# Reading a nanobody interface with an archaeal DUF3227 protein

Target, a DUF3227 domain-containing protein from a Candidatus Bathyarchaeota archaeon: MLSENSHFVIEKLREIYESILYSSIGESAGRAVLLLLRRNLKRDPFIVLWEDPIAFHKALEKVLGVGARVLVRLLVNVLTESGLTINSDYFLELINRGAVEEIRSYLMKIADSHGKK

Starting binder, a 124-residue nanobody: QVKLEESGGGSVQTGGSLRLTCAASGRTIDNYVMGWFRQAPGKEREFVSGIGVLGVPTGYADSVKGRFTISRDNAKNTVDLQMNSLKPEDTAIYYCAARSPLYRGVSPSEFKYWGQGTQVTVSS

Backbone model:
């Protein structure tokens, strides 16, 4: 999973997730969340996001509580602005079902939107 | 799509206070980082303060730290700027603006929607 393409996608996801996290709860609290995620997952959280998005999201819920839903809503908004018909409840259901490959396809679409204004 | 309208400007003496309100319409501001900018005569538009989606301030310009407080009310679809201990240097047109949470910067070019501005004048 750590091909040159995977590394590129992981770094784009890191930038997007960090931006949305900092925009949601502020930089200081956001950095604390990232530290707690790393401790919980015992690895770089964004490598885990790509390899095991279910584990990533469960850890995020433990650390952020209800704030995890806001992050999902903002990420899904990136997708709907690109024309996809998906909502937060559907994305959360993918996580509950363990639909890793479908989640990855959406993560790829999120990564592709990086840098657009 | 998002229309922004500022209010609450006016004239005040040094040391006074004003509260600016930015009312949004057309679409809710729930998914936007909001900011206040100002432009004094002969100067470029500059960042004053920003506030994140959940109401945590993202920052304040050094010149206003400790004197200005930004807040938002998503239920009312508004953003406020409480300005205390005003100085003549705060005289400017104040603009409300909105940007995507995908960006982190404070450059005016990163903000997509803008109000028309409200004048604040601080006399000696």
């Amino acid at each position: 999973m750590l091909s040159e393409n995977s590394h590129f996608v992981i770094e784009k996801l890191r930038e997007i997730y960090e931006s949305i996290l900092y925009s949601s709860i502020g930089e200081s609290a956001g950095r604390a969340v990232l530290l707690l995620l790393r401790r919980n997952l015992k690895r770089d959280p964004f490598i885990v996001l790509w390899e095991d998005p279910i584990a990533f999201h469960k850890a995020l819920e433990k650390v952020l509580g209800v704030g995890a839903r806001v992050l999902v809503r903002l990420l899904v908004n990136v997708l709907t602005e690109s024309g996809l018909t998906i909502n937060s409840d559907y994305f959360l259901e993918l996580i509950n079902r363990g639909a890793v490959e479908e989640i990855r396809s959406y993560l790829m679409k999120i990564a592709d939107s990086h840098g657009k204004k | 799509q998002v229309k922004l309208e500022e209010s609450g400007g006016g004239s005040v003496q040094t040391g006074g206070s004003l509260r600016l309100t930015c009312a949004a319409s057309g679409r809710t501001i729930d998914n936007y980082v909001m900011g206040w900018f100002r432009q004094a005569p002969g100067k470029e538009r500059e960042f004053v303060s920003g506030i994140g989606v959940l109401g945590v301030p993202t920052g304040y310009a050094d010149s206003v730290k400790g004197r200005f407080t930004i807040s938002r009310d998503n239920a009312k679809n508004t953003v406020d700027l409480q300005m205390n201990s005003l100085k003549p240097e705060d005289t400017a047109i104040y603009y409300c603006a909105a940007r995507s949470p995908l960006y982190r910067g404070v450059s005016p070019s990163e903000f997509k929607y803008w109000g028309q501005g409200t004048q604040v004048t601080v006399s000696s």

The site is largely helical, spanning target residues Glu15 to Gly26 and Gly67 to Glu81. Numbering runs sequentially along each chain, without an antibody scheme. All structures and outcomes here are model predictions, not laboratory measurements.

Each candidate mutates the template, the best binder so far, which stays in place unless a replacement is stated.

## CDR2 and its neighbouring loops

Problem: Does leucine 54 to methionine help or hurt binding? This CDR2 leucine rests against target Val70.

Solution: Neither, by prediction, and the template keeps leucine. Methionine only brushes target Ser24, Ile25 and Val70; one flexible hydrophobic side chain may simply substitute for another.

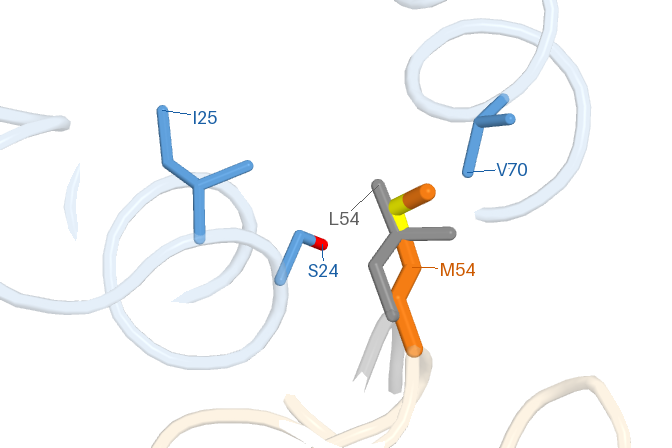
Leucine 54 (gray) to methionine (orange), with target Ser24, Ile25 and Val70 (blue). Throughout, dashed lines are the polar contacts of just the one model drawn; the text goes by what most predictions agree on, which may be fewer bonds.

Problem: Is valine 56 to tyrosine a good or bad idea? The valine grazes target Ser24 and Ile25.

Solution: A bad idea; predicted binding drops sharply. No reliable pose emerges, perhaps because the ring is too bulky here.

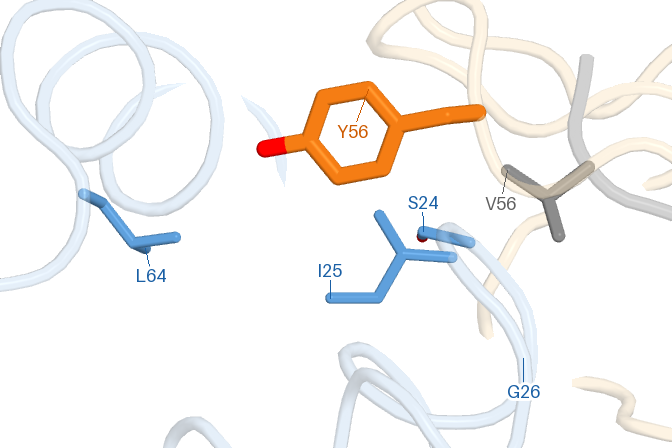
Valine 56 to tyrosine, with target Ser24, Ile25, Gly26 and Leu64.

Problem: Is the binder improved by proline 101 to asparagine with serine 109 to aspartate, both in CDR3? Proline contacts target Ile20, and its backbone hydrogen-bonds to target Ser23; serine has no lasting contact.

Solution: It appears not; modelled binding is far worse and the placement uncertain. Polar asparagine may suit Ile20 poorly, though neither mutation is isolated.

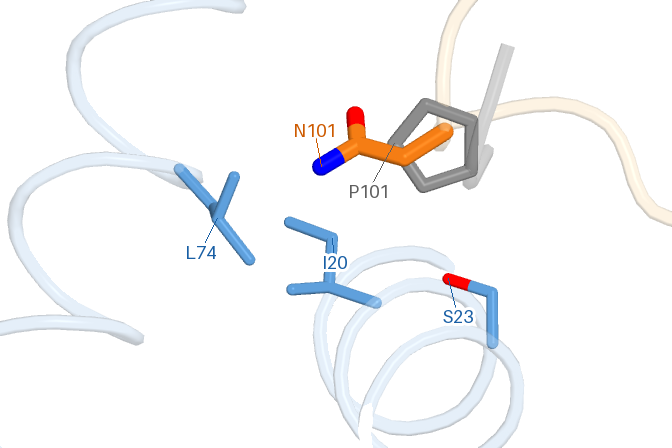
Proline 101 to asparagine, with target Ile20, Ser23 and Leu74.

Problem: How would you characterise valine 56 to proline, phenylalanine 111 to glycine and lysine 112 to tryptophan together? Only the valine reaches the target, lightly, at Ser24 and Ile25.

Solution: Unfavourable: computed binding suffers greatly, with no dependable pose. Contacts explain little, but proline and glycine could disturb the loops' shapes.

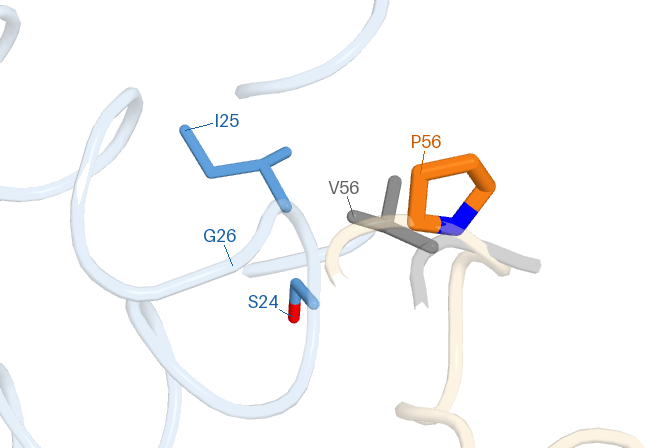
Valine 56 to proline, overlaid on the template's pose, with target Ser24, Ile25 and Gly26.

Problem: Do leucine 54 to tyrosine, leucine 102 to lysine and tyrosine 103 to aspartate make a stronger binder? Leu54 meets target Val70, and Tyr103 skims target Ser23. Leu102 lies against target Ile16, Ile20 and Val78, its backbone bonding to Ser19.

Solution: No, it is predicted to be much weaker and cannot be placed reliably. A charge on that hydrophobic patch is one plausible cause.

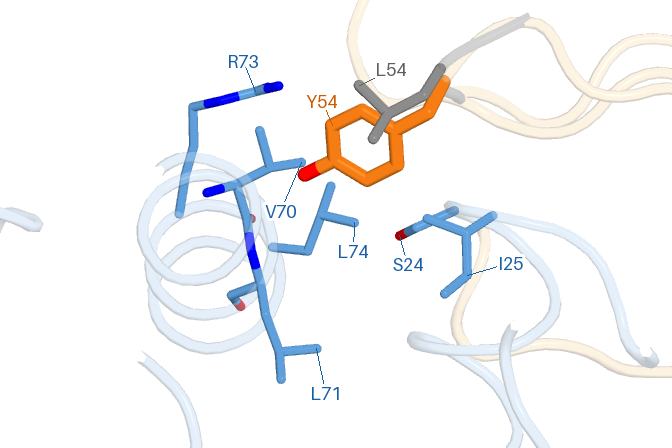
Leucine 54 to tyrosine, overlaid on the template's pose, with target Ser24, Ile25, Val70 and Leu74.

## Across the CDR loops

Problem: Should asparagine 31 to leucine with leucine 54 to serine leave binding intact or change it? The CDR1 asparagine hydrogen-bonds to target Arg73 and touches Leu74 and Asn77; the leucine meets target Val70.

Solution: Expect a change for the worse. The pose is uncertain, but losing either the amide's hydrogen bond or the leucine's hydrophobic contact could be responsible.

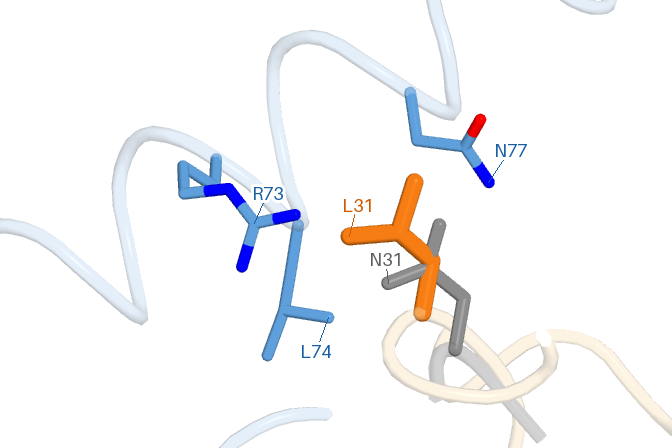
Asparagine 31 to leucine, with target Arg73, Leu74 and Asn77.

Problem: Do glycine 52 to asparagine, tyrosine 103 to arginine and valine 106 to isoleucine help or hurt? The glycine and tyrosine graze target Ser23; the valine has no regular partner.

Solution: They hurt predicted binding badly, leaving no trustworthy pose. Such faint original contacts do not explain the loss.

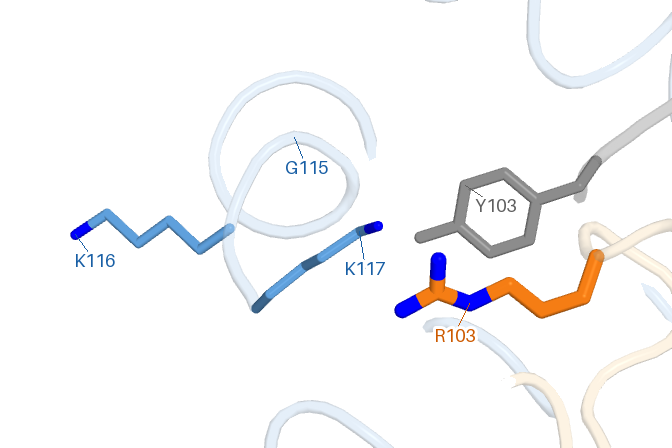
Tyrosine 103 to arginine, with target Gly115, Lys116 and Lys117.

Problem: Are aspartate 30 to glutamate, leucine 54 to phenylalanine and tyrosine 103 to arginine a good or bad idea? The originals respectively brush target Arg73, rest on Val70 and skim Ser23.

Solution: A bad idea; computed binding falls steeply, and the pose is unresolved. A rigid ring at 54 or a charge at 103 may fit poorly.

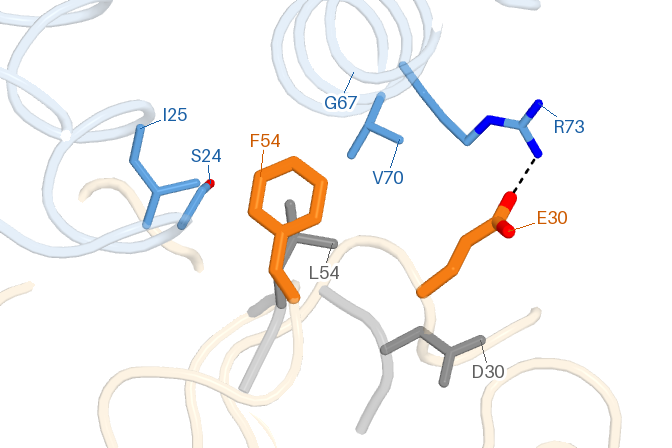
Leucine 54 to phenylalanine and aspartate 30 to glutamate, with target Ile25, Val70 and Arg73.

## The surface around target Ile20 and Ser23

Problem: Is the binder improved by leucine 54 to serine with proline 101 to serine? Leucine contacts target Val70; proline contacts target Ile20 and bonds through its backbone to Ser23.

Solution: It appears not; predicted binding worsens greatly, without a convincing pose. Small polar serines probably sacrifice hydrophobic packing.

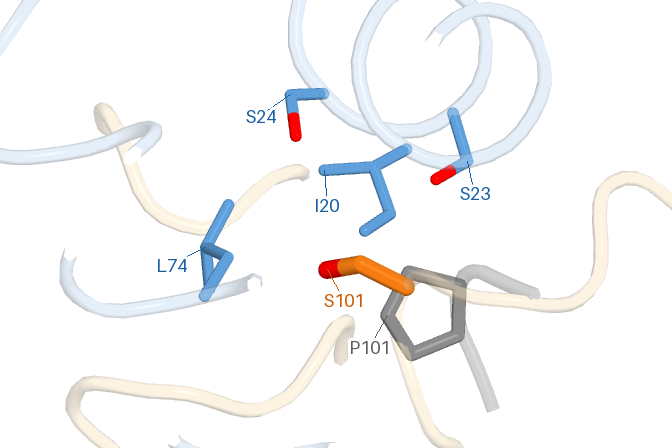
Proline 101 to serine, with target Ile20, Ser23, Ser24 and Leu74.

Problem: How would you characterise proline 101 to valine, given proline's contacts with target Ile20 and Ser23?

Solution: Favourable: modelled binding improves greatly, and this candidate becomes the template. Valine retains the Ile20 contact and backbone hydrogen bond while also pressing against Ser23. Its branched nonpolar side chain seems to fit here, consistent with the poor showing of the asparagine and serine candidates.

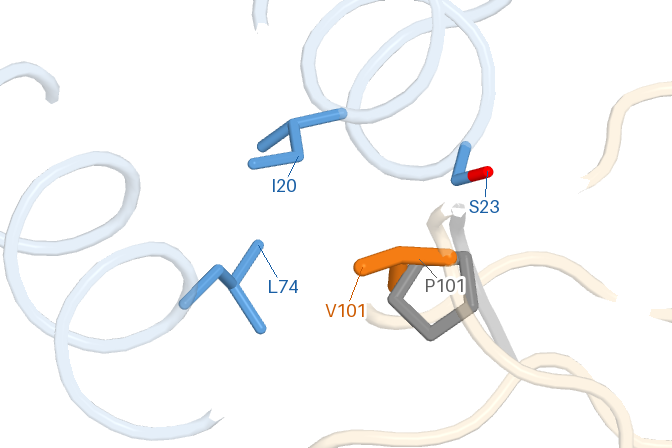
Proline 101 to valine, with target Ile20, Ser23 and Leu74.

## The stretch from target Glu15 to Gly26

Problem: Do glycine 52 to phenylalanine and threonine 58 to serine make a stronger binder? Glycine just reaches target Ser23; threonine has no persistent contact.

Solution: Yes, much stronger by prediction, and both enter the template. Phe52 covers target Tyr22 through Gly26, while Ser58 remains unengaged. Binder Leu54 and Tyr103 gain backbone hydrogen bonds to target Ser24 and Ser23, respectively. Binder Pro57 releases target Gly26, and binder Leu102 releases target Ile16 and Ser19. The ring's broad contact is a likely contributor, though untested alone.

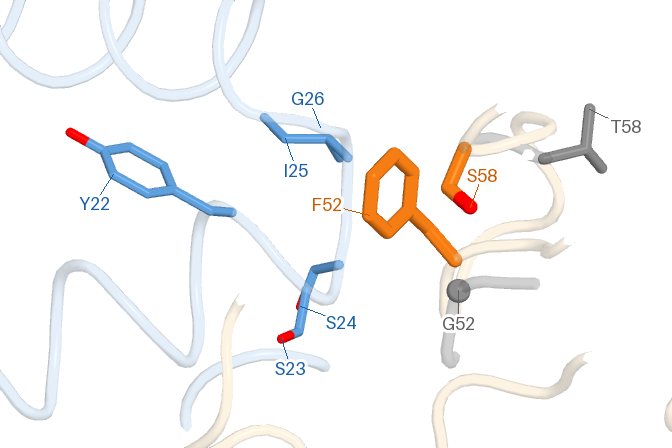
Glycine 52 to phenylalanine and threonine 58 to serine, with target Tyr22 through Gly26.

Problem: Should valine 56 to glutamate with arginine 104 to histidine leave binding intact or change it? Valine grazes target Ile25. Arginine forms a salt bridge with target Glu18, hydrogen-bonds to Ser19 and the Glu15 backbone, and leans on Tyr22.

Solution: Expect a change for the worse. His104 only touches target Ser19, and Glu56 finds no stable partner. Binder Phe52 loses target Tyr22, while binder Asp30 gains a salt bridge to target Arg73. Shorter, mostly neutral histidine probably cannot replace arginine's network.

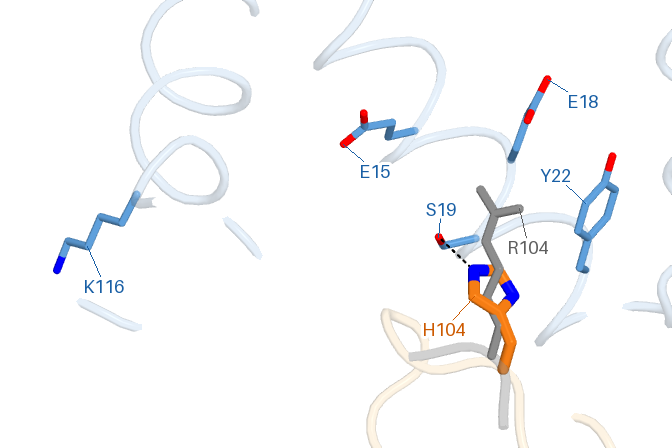
Arginine 104 to histidine, with target Glu15, Glu18, Ser19 and Tyr22.

Problem: Do phenylalanine 52 to arginine and arginine 99 to tryptophan help or hurt? Phe52 spans target Tyr22 through Gly26; Arg99 hydrogen-bonds to target Ser23.

Solution: They hurt computed binding severely, and no secure pose remains. Losing the ring's packing, the hydrogen bond or both could explain it.

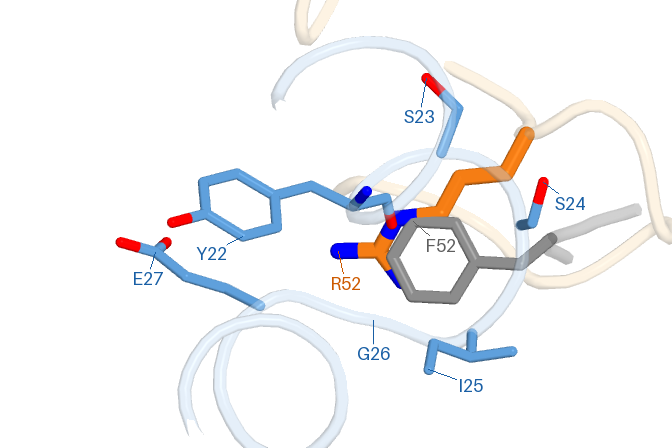
Phenylalanine 52 to arginine, with target Tyr22 through Glu27.

## The helix bearing target Val70 and Arg73

Problem: Are aspartate 30 to glutamate, leucine 54 to methionine and valine 106 to phenylalanine a good or bad idea? Aspartate touches target Arg73, with a backbone hydrogen bond. Leucine contacts target Ser24, Ile25 and Val70, bonding backbone to backbone with Ser24. Valine has no steady partner.

Solution: A good idea; predicted affinity rises, and all three join the template. Those contacts persist, Glu30 adds a salt bridge to target Arg73, and Met54 also reaches target Gly67. Phe106 stays unengaged, and binder Phe52 loses target Tyr22. Longer reach at 30 and 54 may help, but methionine alone was neutral earlier, and no mutation can be singled out.

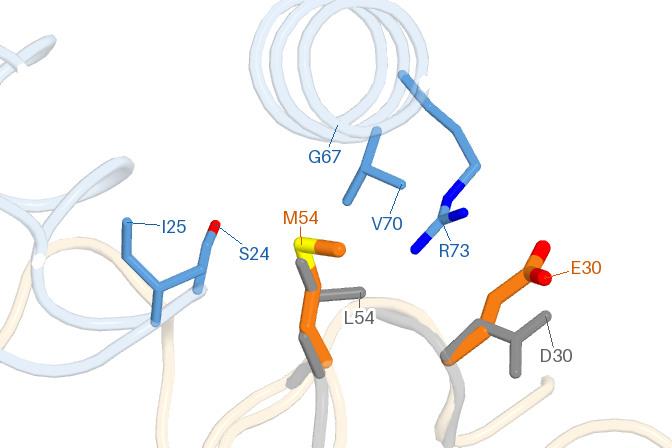
Leucine 54 to methionine and aspartate 30 to glutamate, with target Ser24, Gly67, Val70 and Arg73.

Problem: Is the binder improved by valine 53 to phenylalanine with methionine 54 to phenylalanine? Valine contacts target Leu74; methionine contacts target Ser24, Ile25, Gly67 and Val70. Their backbones bond to target Ser23 and Ser24, respectively.

Solution: It appears not; modelled binding is far worse. Both backbone bonds survive, but Phe53 trades target Leu74 for Val70, and Phe54 misses target Gly67. Binder Glu30 loses its packing and backbone bond with target Arg73, and binder Phe52 loses target Ile25, although binder Leu102 gains target Ile20. Three consecutive rings may crowd CDR2.

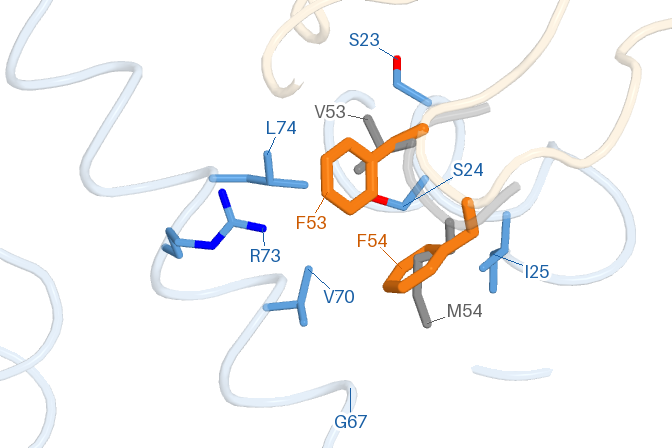
Valine 53 and methionine 54 to phenylalanine, with target Ser23, Ser24, Val70 and Leu74.

## The whole interface

The best design carries Glu30, Phe52, Met54, Ser58, Val101 and Phe106, and is predicted to bind far better than the starting nanobody.

Final binder: QVKLEESGGGSVQTGGSLRLTCAASGRTIENYVMGWFRQAPGKEREFVSGIFVMGVPSGYADSVKGRFTISRDNAKNTVDLQMNSLKPEDTAIYYCAARSVLYRGFSPSEFKYWGQGTQVTVSS

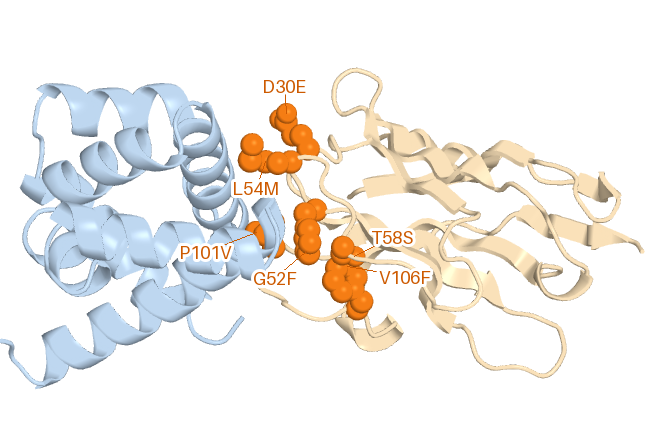
The final complex, with the target pale blue, the binder pale orange and side chains that differ from the start as orange spheres.

The predictions favour a binder that grips target Ser23 and Ser24 through backbone hydrogen bonds from positions 53, 54, 101 and 103, surrounded by nonpolar packing. Valine at 101 has the clearest support. Combined mutations suggest an aromatic ring at 52, compact valine at 53 and flexible methionine or leucine at 54.

Polar partners complete the modelled interface: binder Arg104 with target Glu18, binder Arg99 with target Ser23, binder Glu30 and Asn31 with target Arg73, and binder Arg27 and Tyr32 with target Glu81.

The predictions disfavour tyrosine at 56. Less certainly, since these mutations come in combinations, they also disfavour rings at 53 or 54, small polar residues at 54 or 101, charges at 52, 102 or 103, and replacing Asn31, Arg99 or Arg104.